The target was bacterial single-stranded DNA-binding protein: MTIRTQQSISGFIASDPQLTQTERGDARFYARFGQENFRREDDGTFTKLETSFHNLVMYRATAERAYERFSKGDSFGAEGYLHEYSYERDGQATDGVEFVAKKIGHDTARTQYDVDRSQRSASQDTPARGQRRAFESPQKRPSTSAPALGR

The starting nanobody, numbered sequentially along its chain, was: QVQLVESGGGLVQTGDSLRLSCAASGRINSNYTMGWFRQAPGKERELVAAITLRRGTRYYADFAKGRFTISRDNAKNMLYLRMSSLKPEDTAVYYCAATNFLLFPLEAEFMDYWGQGTQVTVSS

Co-folded model of the target and the binder:
């Protein structure tokens, strides 16, 4: 069994994100993204080359969550795929490309943030995981604590 | 808050050298990147050079490579841009800028703080 891999990109959000709906009613996120380009020089300095700009798209729940969490200027990494398309107008073919992200996250090298882990505790509960359990004595958790039975 | 004040602009002739200075004050720490941008009439503000405060890593626009040098005096909180071999196309307002982000895009719209600008005019 081998490690699964996917295409990925990194860059920064270069336009204010837009959240719209497709004809089927699915959420669609759209923004431009930029990729900075540098040439490292022998003396340890860098020459900044022209930034390239591209289209970033997401759908459904991914789109809704990204719209709430990404703003122009944010650095990100994303896994997904390139979607190339073309259409004709007046007899002339026009080509386009977008990256369709299936997963996206903030680039931790360029972002400071806190992770809210309170949902994790709630989902485990139930009986469960008071992190705190060891000290909590035996009671138990709500239910399994034999403890109960014990008592 | 950071305040930036530029000085050193003026009228010079083609081939001349000029040094711009930027005095920085306020809460600046090692996470900042500082730099110089310029704006010619009718054009967008563009990067000239930048330096990170943590490691002193220097970045240059392609047109500046070999002619301009960015440097910093940590003790005085001063940023400098030494410009040599000046050309008429270097005529612009030069701005000192800073951002409090690690490795943020070196694009004008992502800078947090700006000075008022200093005019540099290079005559033929």

All structures and binding outcomes described here were computed from modeled complexes, and none was measured.

Round 1 tried F104L+L106Y in the binder's CDR3. F104 had rested on target G73, while L106 had packed against target F38 and K48 and hydrogen-bonded through its backbone to E36. The variant was predicted to bind far less avidly than the starting design, which remained the incumbent. No reliable pose emerged, so contacts could not explain the loss.

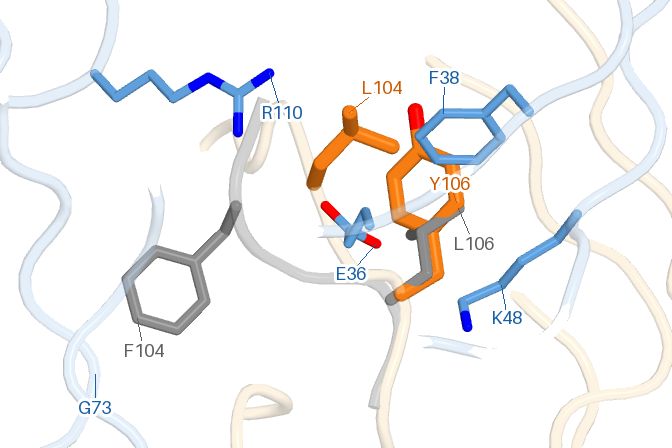
F104L+L106Y is laid onto the earlier pose, with old side chains in gray, new ones in orange, and target E36, F38, K48, G73 and R110 in blue. Here and below, any dashes link polar atoms that lie close in one sampled model; some don't hold up in repeat predictions, and the text doesn't count them.

Round 2 combined F104L+F110A. Both phenylalanines had touched target G73, and binder F110 had also covered target F12 and K72. The pair was expected to weaken the complex. L104 lay against target R110, and A110 only grazed G73. Losing the ring at 110 probably cost more than was recovered by new packing of binder F101 on target Q112 and binder E107 on target F12. Since F104L kept a pose here, L106Y became the likelier cause of round 1's loss.

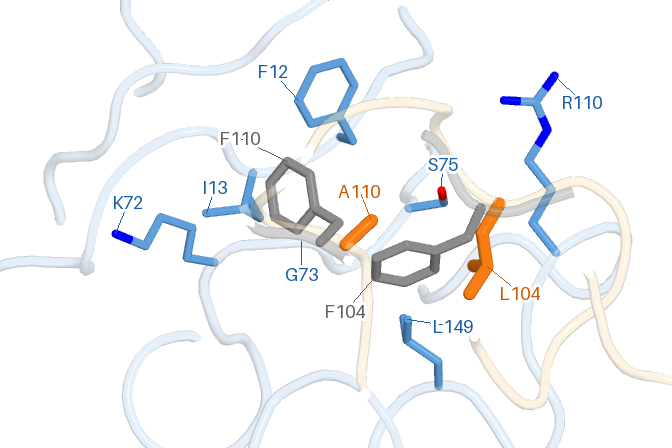
F104L+F110A is shown with target F12, K72, G73 and R110.

Round 3 made P105L+F110R. Both CDR3 residues had leaned on target F12, with F110 also reaching target K72 and G73. Predicted affinity fell steeply relative to the incumbent. The binder could not be placed with confidence, perhaps because a charged arginine suited the nonpolar ring of F12 poorly.

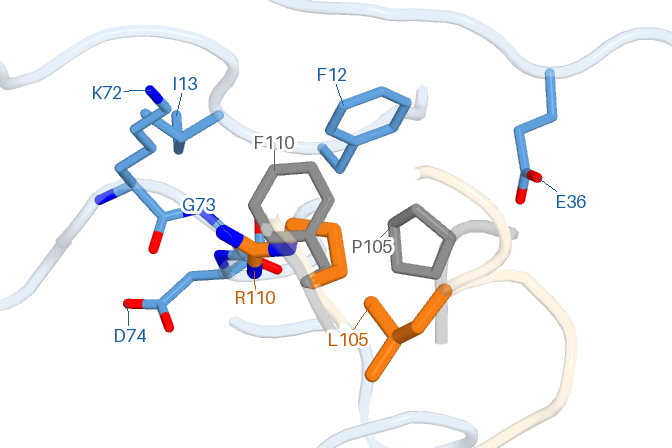
P105L+F110R is overlaid on the earlier pose near target F12, K72 and G73.

Round 4 tested L106Y+E107D. L106 had contacted target E36, F38 and K48. Binder E107 had formed a salt bridge with target K48 and a hydrogen bond to T51, close to the like-charged E36. The variant was expected to fall far short of the incumbent in binding. Its pose was unresolved. Tyrosine may have been too bulky, or aspartate too short to reach the same partners.

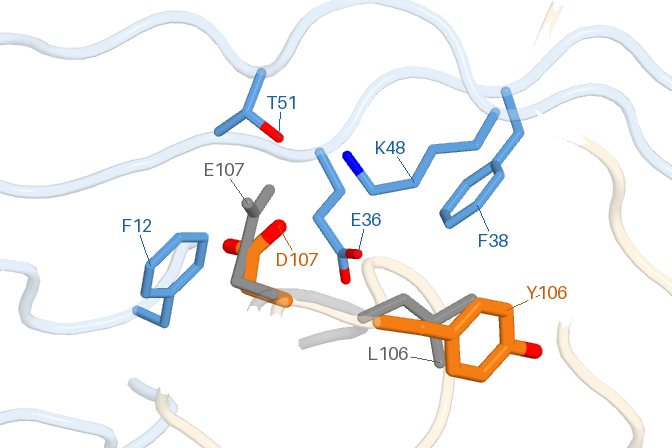
L106Y+E107D is laid onto the earlier pose beside target E36, F38, K48 and T51.

Round 5 introduced E107Q+F110W, altering the salt bridge to target K48 and the ring against target F12, K72 and G73. With these mutations, the nanobody was modeled as binding much more loosely. No dependable complex was found. Glutamine removed a charge and tryptophan enlarged the ring, and either could have been responsible.

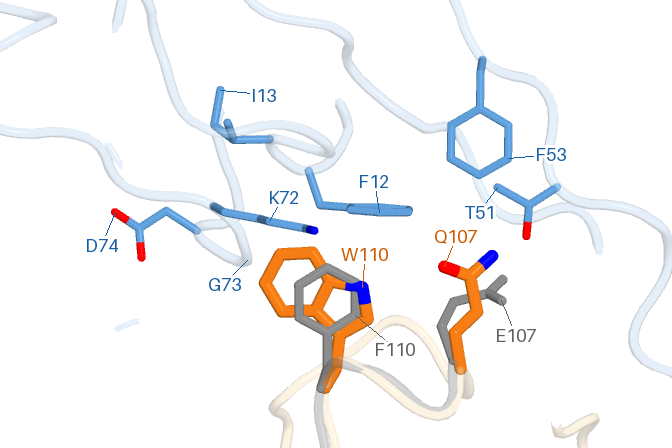
E107Q+F110W is superimposed on the earlier pose with target F12, T51, K72 and G73.

Round 6 paired Y59L+L106K. Y59, in CDR2, had lain against target F38 and F46, sharing F38 with binder L106. The prediction was much looser binding. The variant had no trustworthy pose, possibly because two partners of the same target ring had changed at once.

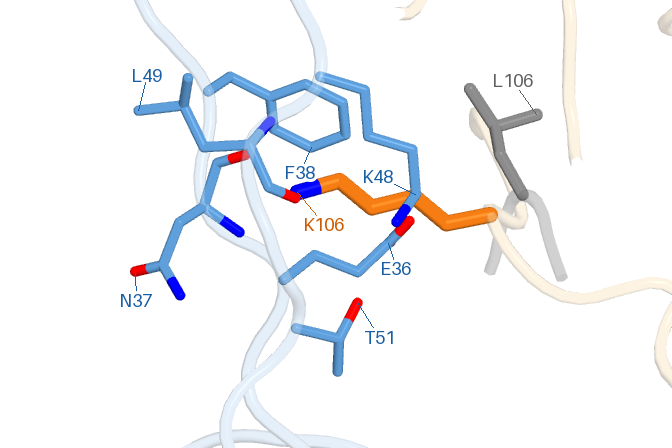
L106K is laid onto the earlier pose near target E36, F38 and K48.

Round 7 tried T57Y+L102F. T57, in CDR2, had sat against target F46, while L102, in CDR3, had only brushed target A109, R110 and Q112. This binder was predicted to bind far less avidly than the incumbent. Its placement was uncertain, so crowding by one of the larger rings was only a guess.

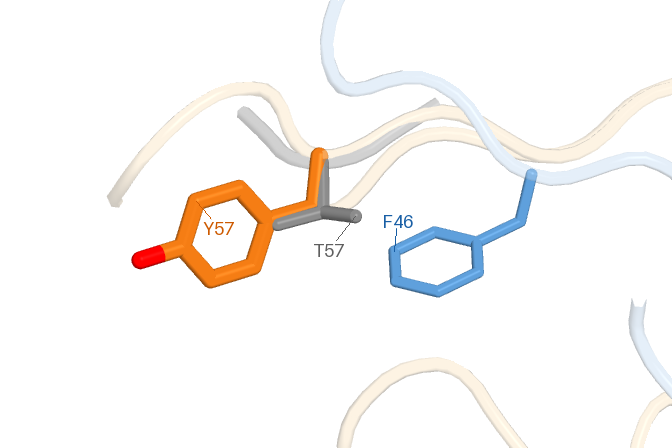
T57Y is overlaid on the earlier pose beside target F46.

Round 8 made Y59N+F104H, replacing the ring against target F38 and F46 and the ring against target G73. The mutations were expected to weaken the complex severely. No clear pose resulted. Both replacements were more polar and may have packed less well on these surfaces.

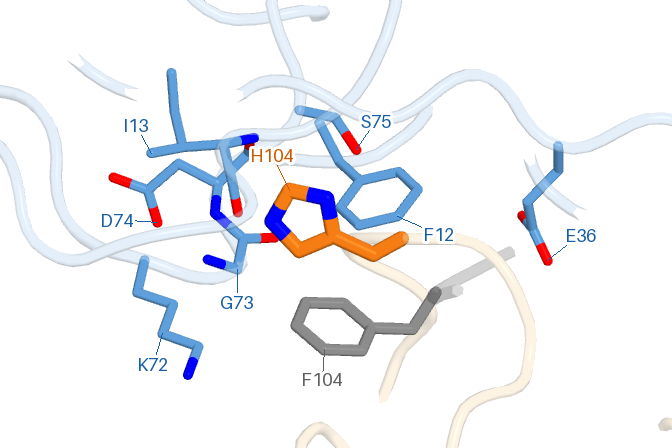
F104H is laid onto the earlier pose among target F12, E36, K72 and G73.

Round 9 tested L102P+P105I. L102 had skimmed target A109, R110 and Q112, and P105 had rested on target F12. Predicted affinity rose, and the variant became the incumbent. P102 packed against target R110 and T111, while I105 kept F12 and added G73, on which binder F104 no longer rested. Proline may have steadied the loop while isoleucine filled the space beside F12, but neither mutation was tested alone.

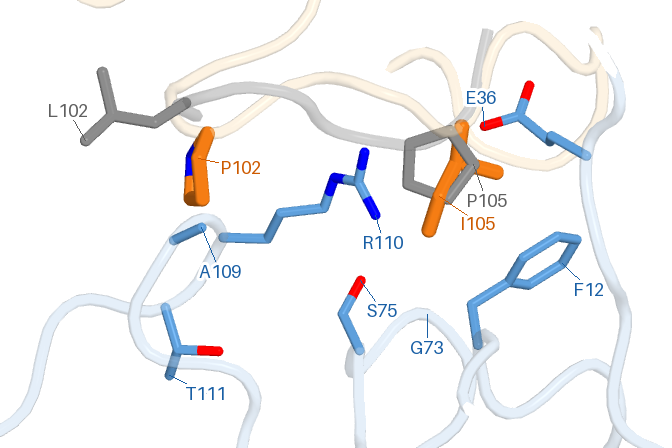
L102P+P105I is shown with target F12, G73, R110 and T111.

Round 10 added R58T+L106Q to that incumbent. R58, in CDR2, had touched target T45 and shared a backbone hydrogen bond with F46, and L106 had still met target E36, F38 and K48. The variant was expected to trail the incumbent in binding by a wide margin. It lacked a reliable pose. A polar amide was plausibly a poor substitute for leucine against F38, though R58T may have contributed.

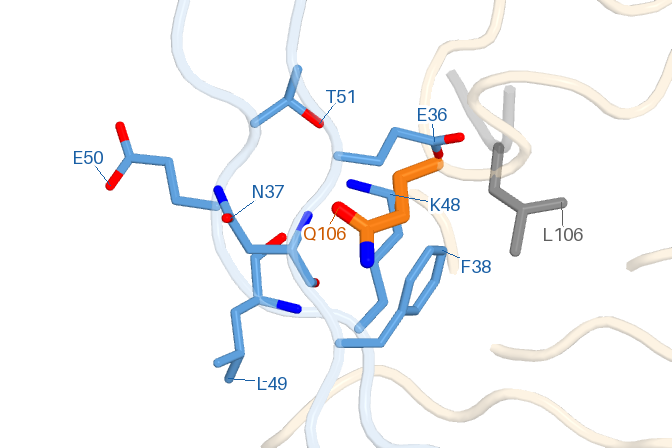
L106Q is superimposed on the earlier pose near target E36, F38 and K48.

Round 11 combined T57I+L106K, changing residues that had packed against target F46 and against target F38 and K48, respectively. So altered, the nanobody was predicted to hold the target much more loosely. The model gave no convincing placement. As in round 6, lysine would have brought a positive charge near target K48, a possible source of repulsion.

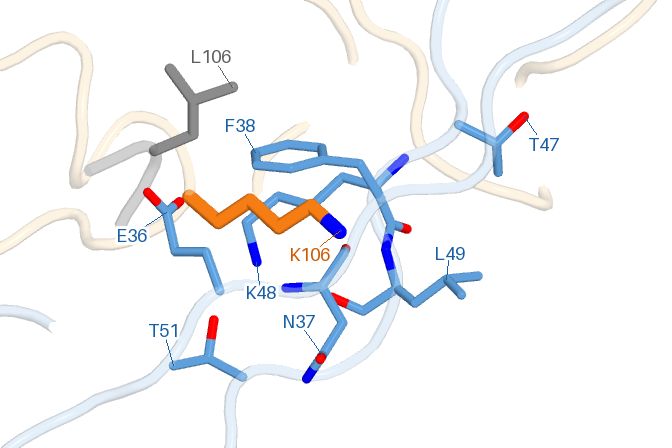
L106K is overlaid on the earlier pose with target E36, F38, T47 and K48.

Round 12 introduced Y59F+L103R. Y59 had lain against target F38 and F46, whereas L103, in CDR3, had no lasting target contact in the incumbent. The computed result was tighter binding, and both mutations were carried forward alongside L102P+P105I. F59 kept both aromatic partners, R103 lightly touched target K72, G73 and R110, and binder P102 gained packing on target Q112. The tyrosine hydroxyl seemed dispensable, but these small changes did not reveal which mutation produced the gain.

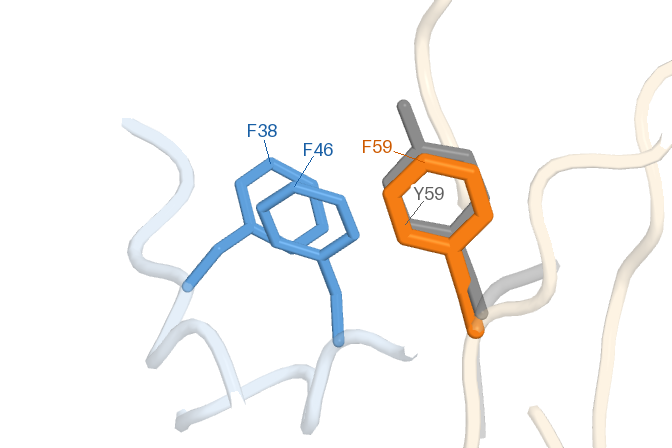
Y59F is shown with target F38 and F46.

Round 13 tried F104K+E109Y in CDR3. In the new incumbent, the backbone of F104 had hydrogen-bonded to target R110, and E109 had packed against target K72 in a salt bridge. The variant was predicted to bind less avidly. K104 only grazed target E36 and R110, while Y109 stayed against K72 with a hydrogen bond. Losing the charge pair, the backbone bond or both probably accounted for the decline.

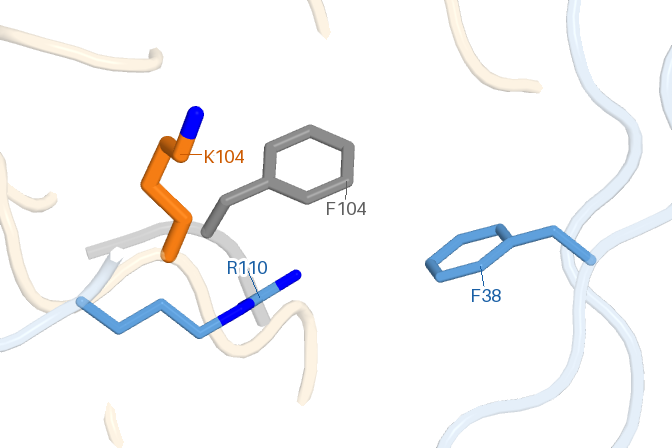
F104K is shown with target F38 and R110.

Round 14 made L106T+E109R. L106 had engaged target E36, F38 and K48, and E109 had paired with target K72. These mutations were expected to weaken the complex greatly. The binder shifted, with T106 still against F38 and K48 and hydrogen-bonded to E36 and K48. R109 left K72 and scarcely reached target A14 and F53. Charge reversal beside the lysine was a likely cause, although threonine also offered less nonpolar surface than leucine.

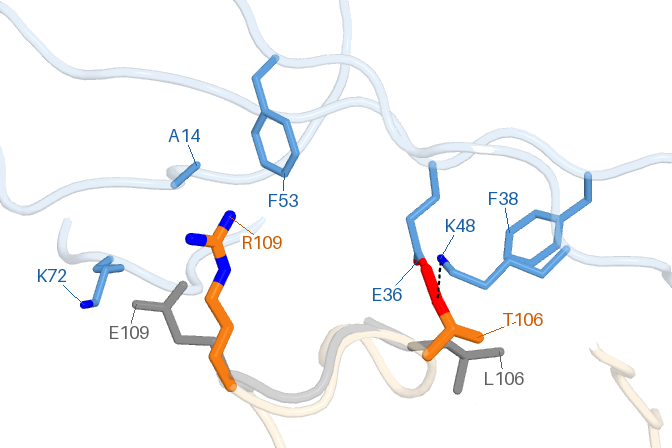
L106T+E109R is shown with target A14, E36, F38, K48, F53 and K72.

Round 15 tested R58F+I105F. R58 had contacted target T45 and the backbone of F46, and I105 had sat against target F12 and G73. Modeled affinity dropped far below the incumbent's. F58 preserved the arginine's contacts, but F105 met F12 and E36 instead of G73, the pose moved, and binder E109 lost its packing on target K72. The ring at 105 may have been too large to fit without displacing the loop.

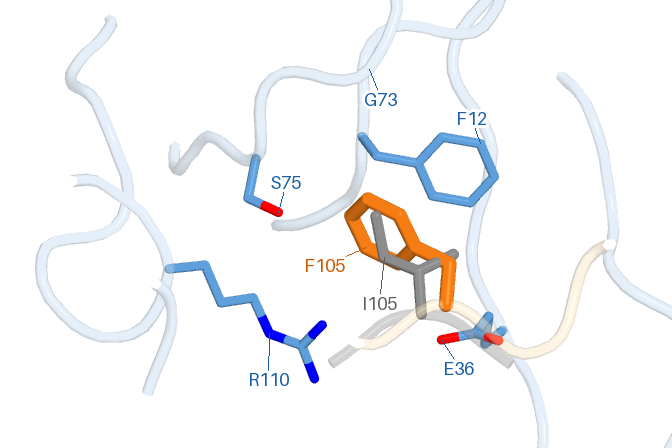
I105F is shown with target F12, E36 and G73.

Round 16 paired R103F+I105P, restoring the original proline. R103 had brushed target K72, G73 and R110, and I105 had covered target F12 and G73. The variant was expected to fall short of the incumbent in binding. In a shifted pose, F103 packed against target R110, binder P102 lost that contact, and P105 met target F12 and E36. Binder K65 also traded its salt bridge with target E41 for one with D43 and moved away from R39. This was consistent with isoleucine seating the loop better, though R103F could have shared the blame.

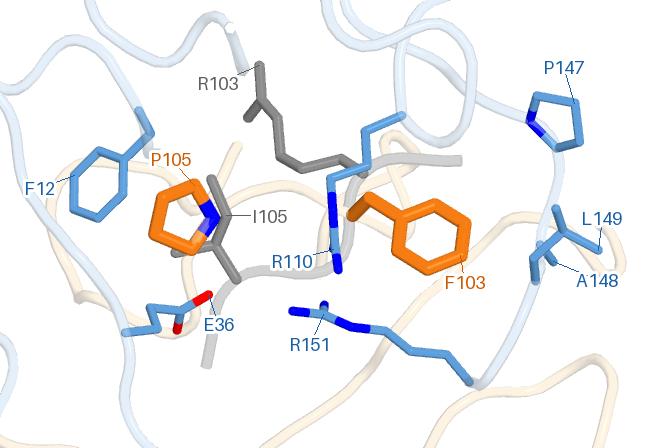
R103F+I105P is shown with target F12, E36 and R110.

Round 17 introduced F101M+E107N. F101, in CDR3, had just reached target A109, while E107 had bonded to target K48 and T51 near E36. With this pair in place, the nanobody was predicted to bind more loosely. M101 found no stable partner, and N107 kept only the hydrogen bond to T51. The salt bridge was probably worth more than any relief from repulsion by E36.

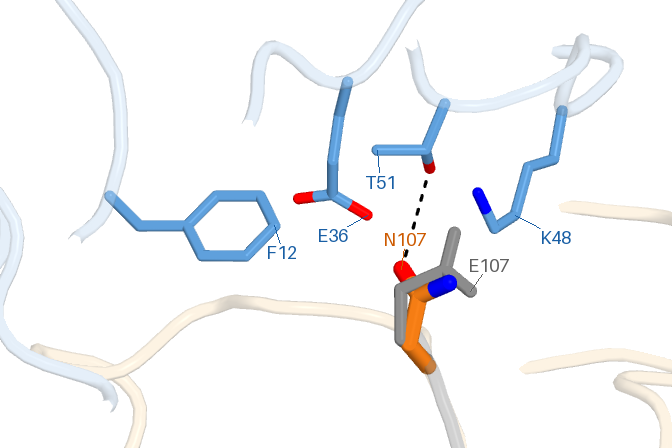
E107N is shown with target F12, E36, K48 and T51.

Round 18 combined R58F+F101W. R58 had met target T45 and F46, and F101 had grazed target A109. The prediction was roughly steady binding, so the incumbent stayed. F58 retained the packing and backbone bond, and W101 hydrogen-bonded to the backbone of A109 without an evident net benefit. Unless the two effects canceled, R58F was tolerated, pointing to I105F as the main problem in round 15.

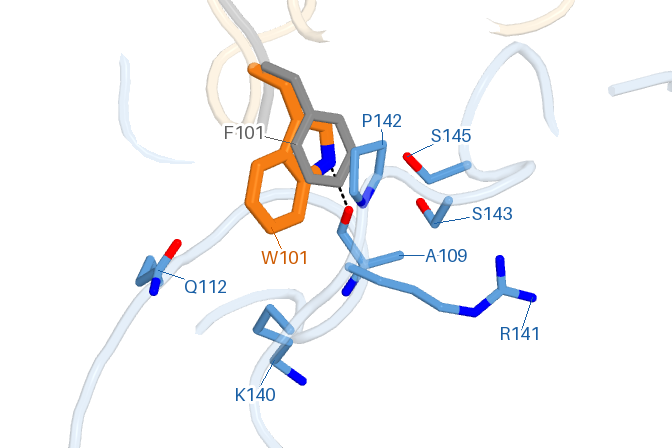
F101W is shown near target A109 and Q112, with the old binder laid onto the new pose.

The best design overall was the round 12 variant, carrying Y59F+L102P+L103R+P105I and predicted to bind far better than the start: QVQLVESGGGLVQTGDSLRLSCAASGRINSNYTMGWFRQAPGKERELVAAITLRRGTRFYADFAKGRFTISRDNAKNMLYLRMSSLKPEDTAVYYCAATNFPRFILEAEFMDYWGQGTQVTVSS

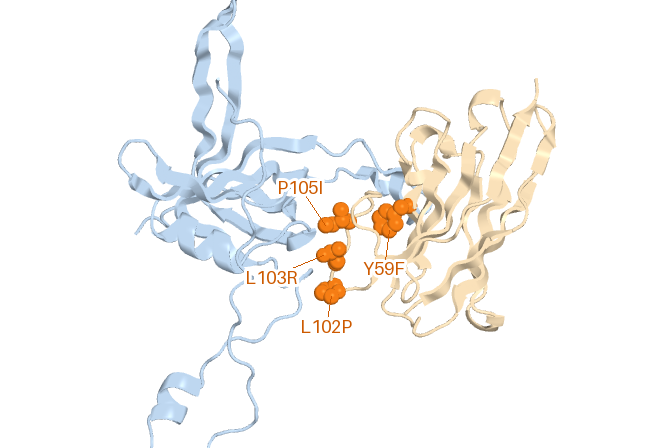
The whole final complex is shown with the target in pale blue, the binder in pale orange, and the side chains of Y59F+L102P+L103R+P105I as orange spheres.

The predictions favored a binder that paired backbones with the target strand from T45 to K48 and covered the aromatic residues nearby. Binder R58 and Y60 supplied the backbone bonds, which may explain why position 58 appeared to accept phenylalanine. The preferred design had a small threonine at 57 and an aromatic ring at 59 against target F38 and F46. In the framework, L47 touched target K48, and D62 and K65 formed salt bridges with target R39 and E41, respectively, but no framework position was varied.

In CDR3, the predictions favored proline at 102 against the target's R110 to Q112 loop, isoleucine at 105 and phenylalanine at 110 over target F12 and G73, and leucine at 106 against target F38 and K48. They also favored glutamates at 107 and 109, opposite target K48 and K72. Binder F104 contributed a backbone bond, while R103 made only light contact.

Because mutations always came in pairs, these preferences for single positions remained inferences. The changes to avoid, as far as the predictions went, were leucine or asparagine at 59, a bulky ring at 105, loss of the phenylalanine at 110, and removal or reversal of either glutamate's charge. The most consistent warning concerned binder L106, where every replacement tried came with a large predicted loss of binding.